Scientist: How does an antibody hold a mostly helical surface where acidic and basic side chains lie among nonpolar ones? That is the problem posed by this site on a BON domain-containing protein from Streptomycetaceae.

The target sequence is: MTGADTTEYRVARLRERLAADPTAELGVRAEARGDGVLLTGTVPTAGCREEILRVAREELGDVPLRSDLVLADATAPDHPEDLA

The starting antibody Fv is: VH: QVQLVQSGAEVKKPGASVKVSCKASGYTFNYPAINWMRQAPGQGLEWMGWILRRSGITKYADKFQGRVTFTLDTSISTAYMELSRLRSDDTAVYYCARENIYSPHLDYWGQGTLVTVSS VL: DVVMTQSPLSLPVTLGQPASISCRSSQSLLFSGGIYLLHWYLQKPGQSPQLLIYKASNRASGVPDRFSGSGSGTDFTLKISRVEAEDVGVYYCMQSQELPLTFGQGTKLEIK

Co-folded model of the target and the binder:
Amino acid sequence: MTGADTTEYRVARLRERLAADPTAELGVRAEARGDGVLLTGTVPTAGCREEILRVAREELGDVPLRSDLVLADATAPDHPEDLA
Amino acid sequence: QVQLVQSGAEVKKPGASVKVSCKASGYTFNYPAINWMRQAPGQGLEWMGWILRRSGITKYADKFQGRVTFTLDTSISTAYMELSRLRSDDTAVYYCARENIYSPHLDYWGQGTLVTVSS
Amino acid sequence: DVVMTQSPLSLPVTLGQPASISCRSSQSLLFSGGIYLLHWYLQKPGQSPQLLIYKASNRASGVPDRFSGSGSGTDFTLKISRVEAEDVGVYYCMQSQELPLTFGQGTKLEIK
């Protein structure tokens, strides 16, 4: 087992957490890129984006993390984010 | 209430295979993996590998690579471990355990399945 | 692989007295920000292991406050402030910082 195996494990766990979260319905994905992880997708609010980044950092620790999460709508939904 | 319930004890001859089941209840969609461990009589715990619940992706400890297979039947929330080409030193209690969603520790364990391999 | 070494392996204790179990890892278990992926389990006679402490110092739900975990880097300790009869069993440390997941050899706690 190698350090690359451990990084793959953490990314696999992160993907499972994102897939189990209602926000995964918005197509948020995690991909290993080089020595780090890239998050991509569209989220409804800045609060949702912050929560997704927090979960990713919680899972990945010190593994480099880059984010290309885009806000789908600058206007808040009529019901605050219940997804996470 | 979270429960992992395993299949019953098995007695096998050398060269045979065994398949142990682990049925999960009391939770859904909030954990990443099921892990498998074993414990030989009077010995410590040994990790065999894991299977991701949603994707079915597996990782096996090097010692078991090529002899063990983990599978899922998500329709009945059940994980399976199959160990082939059994030897007498495979005699052990086999455990499944759930990974916690927030960190990679094993928060709930099945009751264990004794597999005895003897001629 | 990360080697986990427990001491002592046999721990006879008088009821009501404190107990201390050491776990040393062959490499740092630091995950990030002072978080260590070191966990403690108790296997009572005839039972499966049950979680006591996760991430070095956090008690699992339902675990009495007489159990505490501490440590950092490669050196970790489980303490029981006052041993009760129900504490009998084998204690294991486990690390999840690296694959494969690895356990200590176990510490058998007995009432003398």

Colleague: Every structure and outcome here is computed rather than measured. HC and LC mark the binder's heavy and light chains, and other residues are the target's. Numbering is sequential along each chain. Each round is compared with the parent sequence, the best design so far.

Scientist: LC Ser32, in CDR-L1, rests against target Gly61. Does glycine in its place weaken or strengthen the grip?

Colleague: Neither; the predicted grip is essentially unchanged, so serine stays. Glycine grazes Asp62, and a backbone hydrogen bond forms between LC Phe31 and Asp62 while one from HC Ile101 to Arg17 disappears, perhaps an even trade.

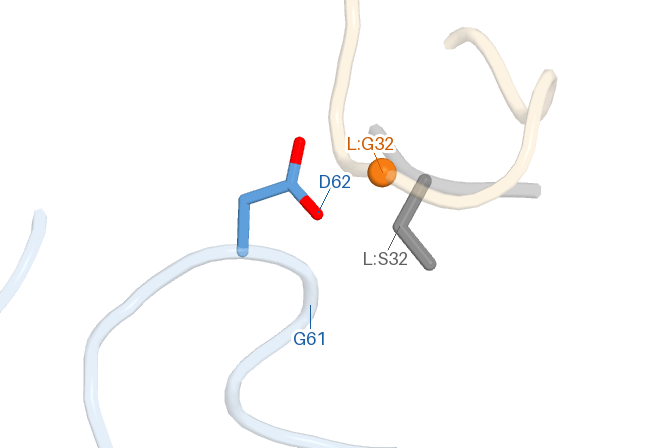
Glycine in place of LC Ser32 near Gly61 and Asp62, with the old side chain gray, the new orange and target residues blue. Throughout, dashed lines are the polar contacts of just the one model drawn; the text goes by what most predictions agree on, which may be fewer bonds.

Scientist: HC Ile101, in CDR-H3, makes backbone hydrogen bonds to Arg13 and Arg17. What does phenylalanine there mean for target engagement?

Colleague: Stronger engagement is predicted, and the mutation joins the parent sequence. Only the Arg13 bond remains, but the ring lies against Arg17 and Ala20, probably covering their nonpolar parts.

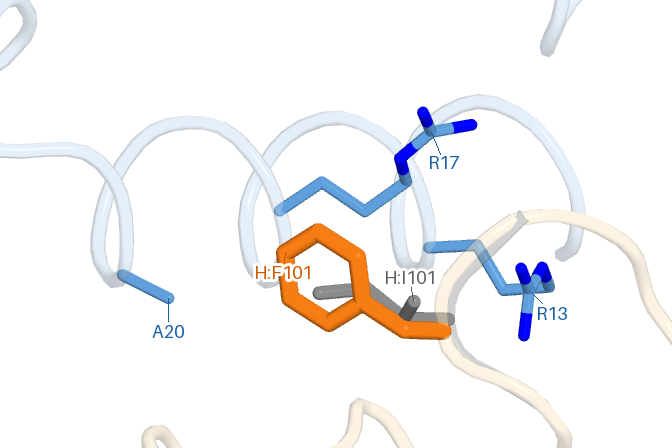
Phenylalanine in place of HC Ile101, with target Arg13, Arg17 and Ala20.

Scientist: HC Leu52, in CDR-H2, touches Ala12 and Glu16. Does histidine in its place enhance binding?

Colleague: No, it sharply reduces predicted binding. No reliable pose emerges, so I can only infer that a polar ring suits the patch around Ala12 poorly.

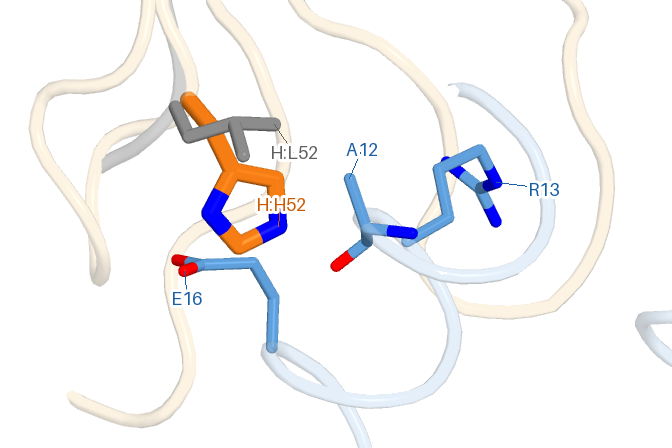
Histidine in place of HC Leu52, overlaid on the parent pose with target Ala12, Arg13 and Glu16.

Scientist: HC Glu99, in CDR-H3, touches and hydrogen-bonds to Tyr9 and forms a salt bridge with Arg13. Is arginine there a gain-of-binding mutation?

Colleague: No, it is predicted to lose heavily, and its placement is uncertain. It likely replaces attraction to Arg13 with repulsion.

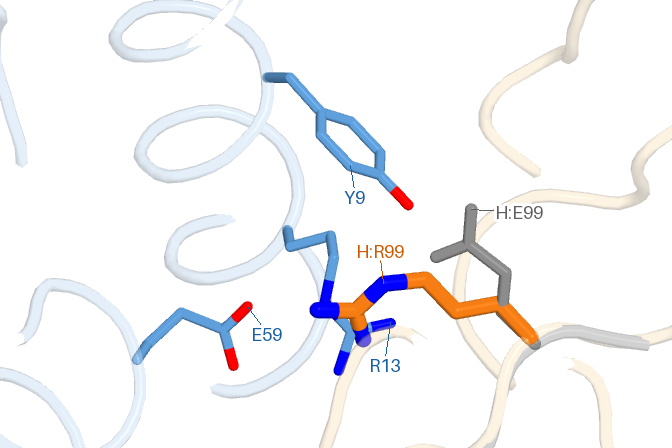
Arginine in place of HC Glu99, overlaid on the parent pose with target Tyr9, Arg13 and Glu59.

Scientist: True or false: asparagine in place of HC Glu99, the partner of Tyr9 and Arg13, makes a weaker binder.

Colleague: True, far weaker by prediction, with no dependable structure. Shorter and uncharged, asparagine cannot form the salt bridge, which suggests polarity alone is insufficient.

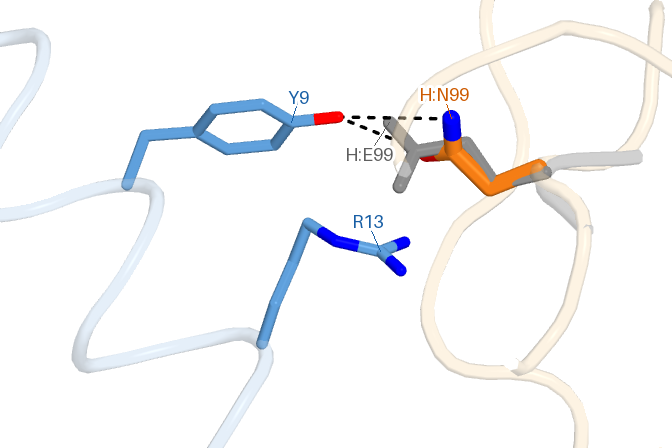
Asparagine in place of HC Glu99, with target Tyr9 and Arg13.

Scientist: LC Leu99, in CDR-L3, contacts Met1 and Tyr9 and makes a backbone hydrogen bond to Thr6. Is isoleucine there beneficial, detrimental or neutral?

Colleague: Detrimental, as modelled. It keeps those interactions and also presses against Asp5 and Thr6, so the contacts don't explain the loss.

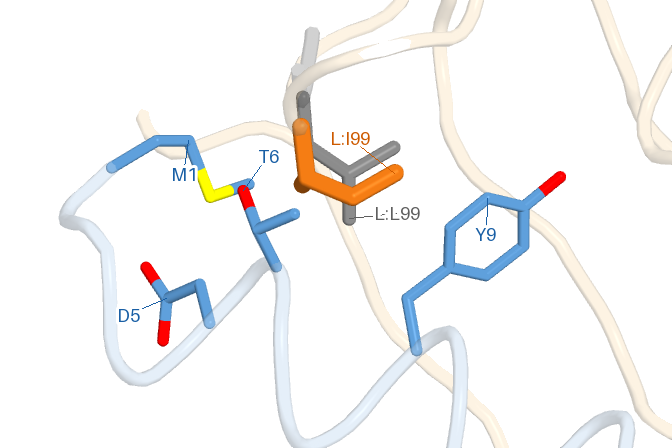
Isoleucine in place of LC Leu99, with target Met1, Asp5, Thr6 and Tyr9.

Scientist: HC Phe101 covers Arg17 and Ala20. Does tyrosine in its place loosen or tighten the grip?

Colleague: Neither, by prediction, so phenylalanine stays. Tyrosine keeps the Arg13 backbone bond and the Arg17 contact, though not Ala20. Its hydroxyl apparently adds little.

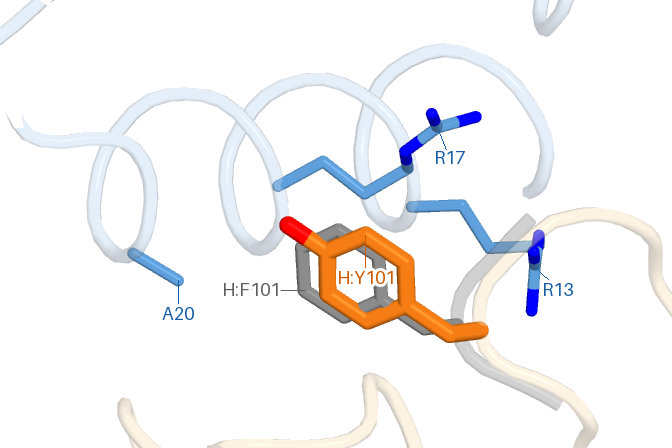
Tyrosine in place of HC Phe101, with target Arg13, Arg17 and Ala20.

Scientist: Predict the consequence of tyrosine in place of LC Leu99, which meets Met1, Thr6 and Tyr9.

Colleague: Weaker engagement is expected. Only its Tyr9 contact survives, while HC Trp47 and HC Asp62 lose Met1 and HC Glu99 stops packing against Tyr9. The larger ring may crowd this corner.

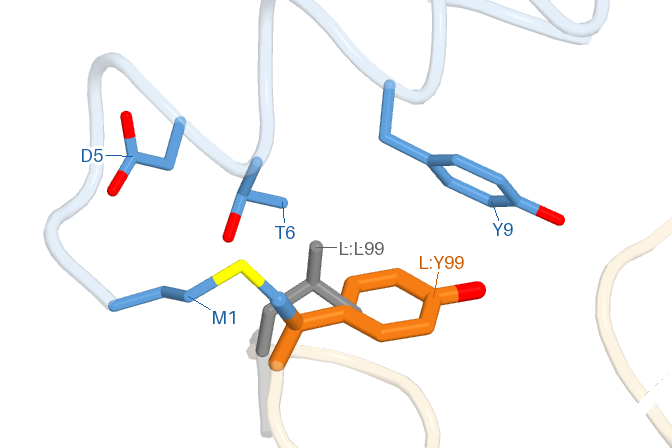
Tyrosine in place of LC Leu99, with target Met1, Asp5, Thr6 and Tyr9.

Scientist: HC Lys59, in CDR-H2, touches Met1 and forms a salt bridge with Asp5. Does asparagine there enhance binding?

Colleague: No, computed binding falls. Asparagine only brushes Met1, which also slips from HC Trp47 and HC Asp62, and HC Glu99 loses its packing against Tyr9. Lysine's charge and reach probably both matter.

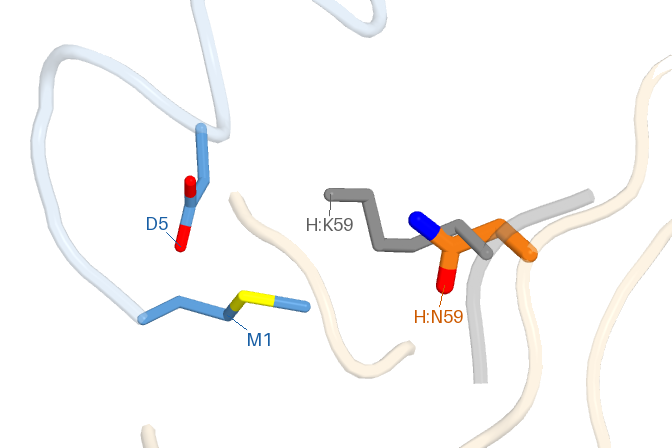
Asparagine in place of HC Lys59, with target Met1 and Asp5.

Scientist: Should phenylalanine in place of HC Leu52, which sits against Ala12 and Glu16, count as a gain?

Colleague: Yes, it gains predicted binding and enters the parent sequence. The ring keeps both contacts and reaches Tyr9 and Arg13, likely filling the space along the helix better. Elsewhere, HC Lys59 pairs with Glu8 and LC Leu99 meets Asp5, while LC Ser32 loses a hydrogen bond to target Asp62.

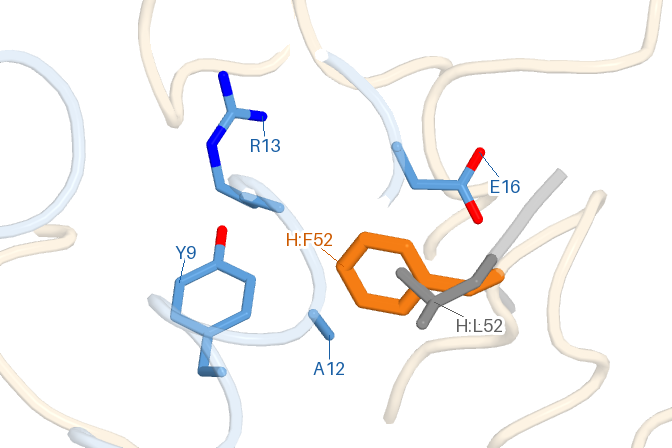
Phenylalanine in place of HC Leu52, with target Tyr9, Ala12, Arg13 and Glu16.

Scientist: LC Pro100, in CDR-L3, leans on Met1. True or false: leucine there weakens binding.

Colleague: True, according to the prediction. Leucine finds no lasting contact, HC Trp47 and HC Lys59 lose Met1, and the Glu8 salt bridge goes, although HC Asn30 reaches Ala20. Proline's rigidity may shape the pocket for Met1.

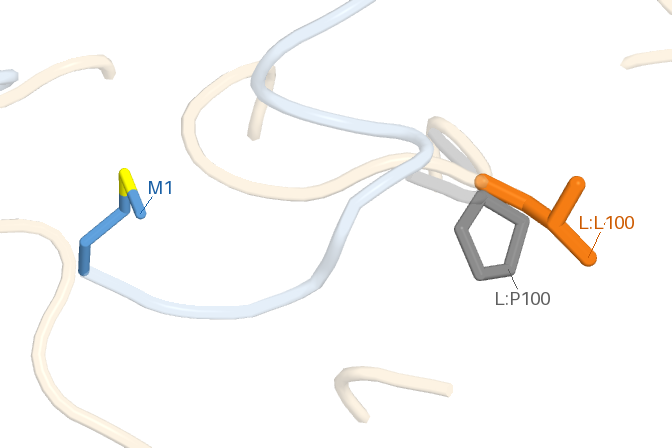
Leucine in place of LC Pro100, with target Met1.

Scientist: Which label fits isoleucine in place of HC Glu99, which holds Tyr9 and Arg13: beneficial, detrimental or neutral?

Colleague: Severely detrimental, as computed. Isoleucine hardly reaches either residue. New contacts, HC Arg54 with Glu16 and HC Tyr102 with Arg17, apparently cannot replace the hydrogen bond and salt bridge.

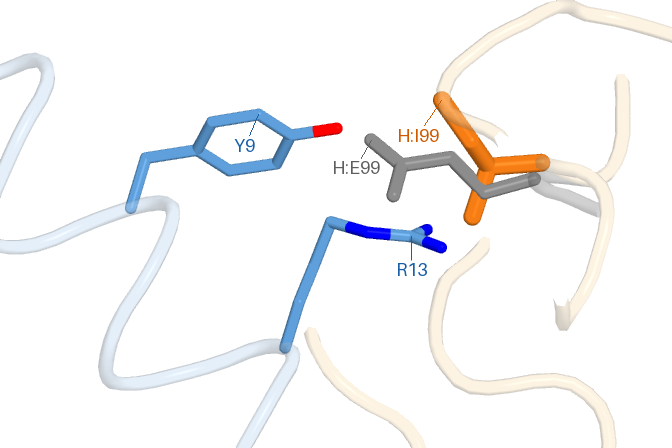
Isoleucine in place of HC Glu99, with target Tyr9 and Arg13.

Scientist: Does tryptophan in place of HC Phe101, lying over Arg17 and Ala20, weaken or strengthen the grip?

Colleague: The modelled grip hardly changes, and phenylalanine stays. Tryptophan keeps both contacts and the Arg13 backbone bond, suggesting that one ring already covers the useful surface.

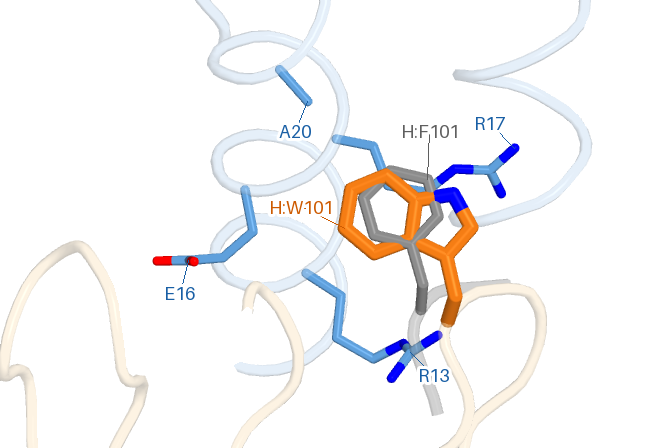
Tryptophan in place of HC Phe101, with target Arg13, Glu16, Arg17 and Ala20.

Scientist: LC Phe31, in CDR-L1, contacts Arg10 and the stretch from Glu58 to Gly61. What follows from glutamine in its place?

Colleague: Essentially no change in predicted engagement, so the parent sequence stands. Glutamine touches Gly61 and hydrogen-bonds to Arg10, which loses a bond to LC Gln97. The new bond and shifting HC contacts may offset the lost ring packing.

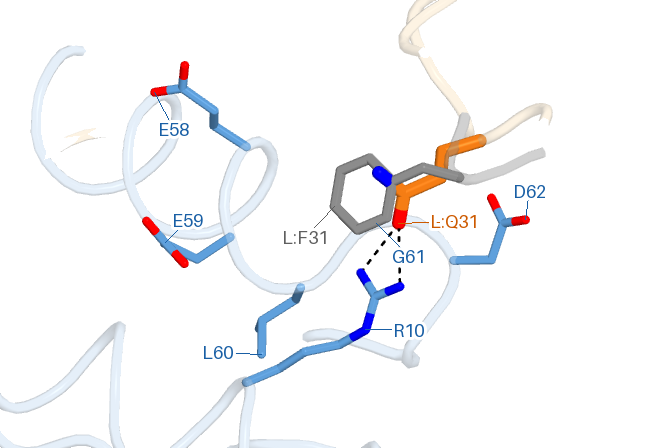
Glutamine in place of LC Phe31, with target Arg10 and Glu58 through Asp62.

Scientist: Does valine in place of HC Glu99, the link to Tyr9 and Arg13, enhance binding?

Colleague: No, predicted binding drops steeply. Valine merely skims both, with the same gains elsewhere as isoleucine. The missing carboxylate is again the likely cause.

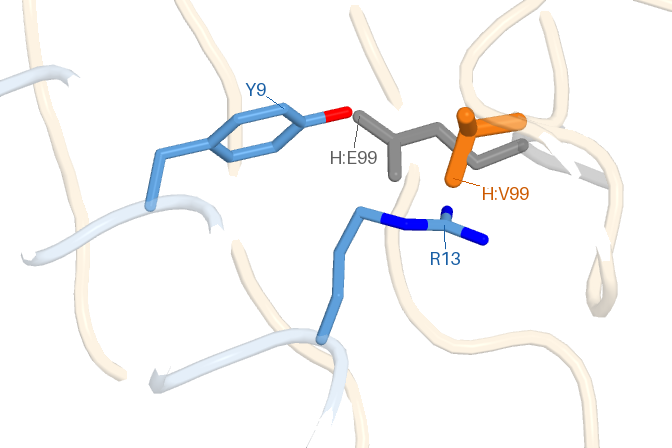
Valine in place of HC Glu99, with target Tyr9 and Arg13.

Scientist: LC Ser96, in CDR-L3, has no consistent target contact. Is phenylalanine there a gain-of-binding mutation?

Colleague: No, it is computed to be neutral and is not kept. The ring reaches Tyr9, and HC Arg54 and HC Tyr102 add contacts, but polar links to Met1, Glu8 and Arg10 are lost, possibly cancelling the benefit.

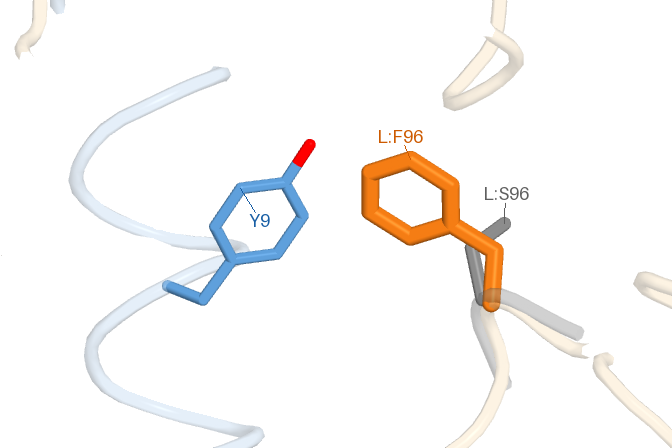
Phenylalanine in place of LC Ser96, with target Tyr9.

Scientist: LC Leu101, in CDR-L3, also lacks a stable contact. True or false: phenylalanine there makes a weaker binder.

Colleague: False, it is predicted to bind more strongly and joins the parent sequence. The ring meets Tyr9, and HC Arg54 settles against Glu16, though HC Lys59 loses Glu8. Aromatic packing with little disruption probably explains the gain.

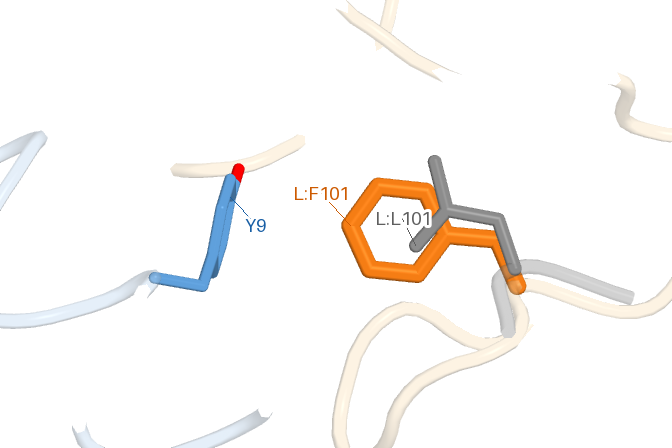
Phenylalanine in place of LC Leu101, with target Tyr9.

Scientist: HC Phe52 spans Tyr9, Ala12, Arg13 and Glu16. Is aspartate in its place beneficial, detrimental or neutral?

Colleague: Strongly detrimental by prediction, with no trustworthy pose. It likely sacrifices nonpolar packing while putting a negative charge beside Glu16.

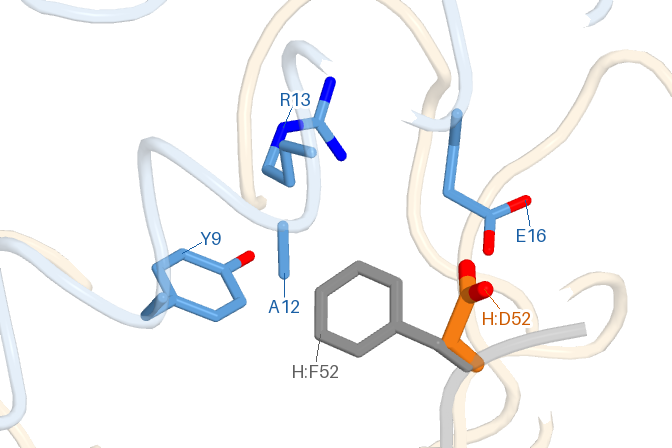
Aspartate in place of HC Phe52, overlaid on the parent pose with target Tyr9, Ala12, Arg13 and Glu16.

Scientist: Which design ranks highest overall?

Colleague: The one with phenylalanine in place of HC Leu52, HC Ile101 and LC Leu101. Its predicted binding is far better than the starting design's, and its interface is modelled with confidence.

Its sequence is: VH: QVQLVQSGAEVKKPGASVKVSCKASGYTFNYPAINWMRQAPGQGLEWMGWIFRRSGITKYADKFQGRVTFTLDTSISTAYMELSRLRSDDTAVYYCARENFYSPHLDYWGQGTLVTVSS VL: DVVMTQSPLSLPVTLGQPASISCRSSQSLLFSGGIYLLHWYLQKPGQSPQLLIYKASNRASGVPDRFSGSGSGTDFTLKISRVEAEDVGVYYCMQSQELPFTFGQGTKLEIK

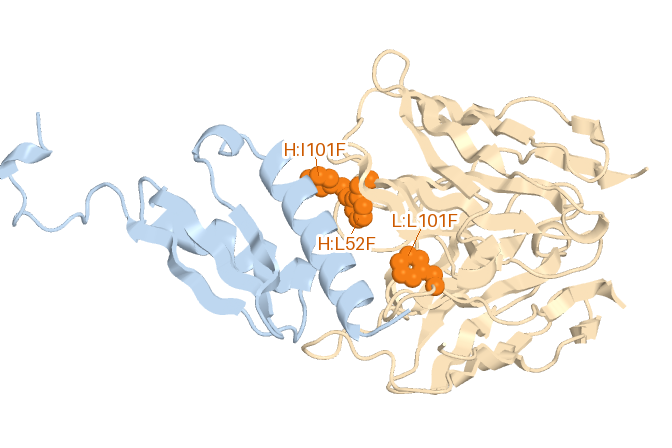
The whole final complex, with the target pale blue, the binder pale orange and side chains that differ from the start as orange spheres.

Scientist: So what does this target want from a binder?

Colleague: The predictions favor a charged anchor amid aromatic packing. The anchor is HC Glu99, facing Tyr9 and Arg13, where basic, neutral polar and nonpolar replacements all fare far worse. Phenylalanine is favored at HC position 52 along the helix, at LC position 101 against Tyr9, and at HC position 101 over Arg17, where tyrosine and tryptophan do about as well.

Near the target's N terminus, they favor HC Lys59 for its charge beside Asp5, with LC Leu99 and LC Pro100 around Met1. They disfavor histidine or aspartate at HC position 52, and isoleucine or tyrosine at LC position 99. Extra contacts alone do not assure better predicted binding, so each mutation is best judged together with what it disturbs.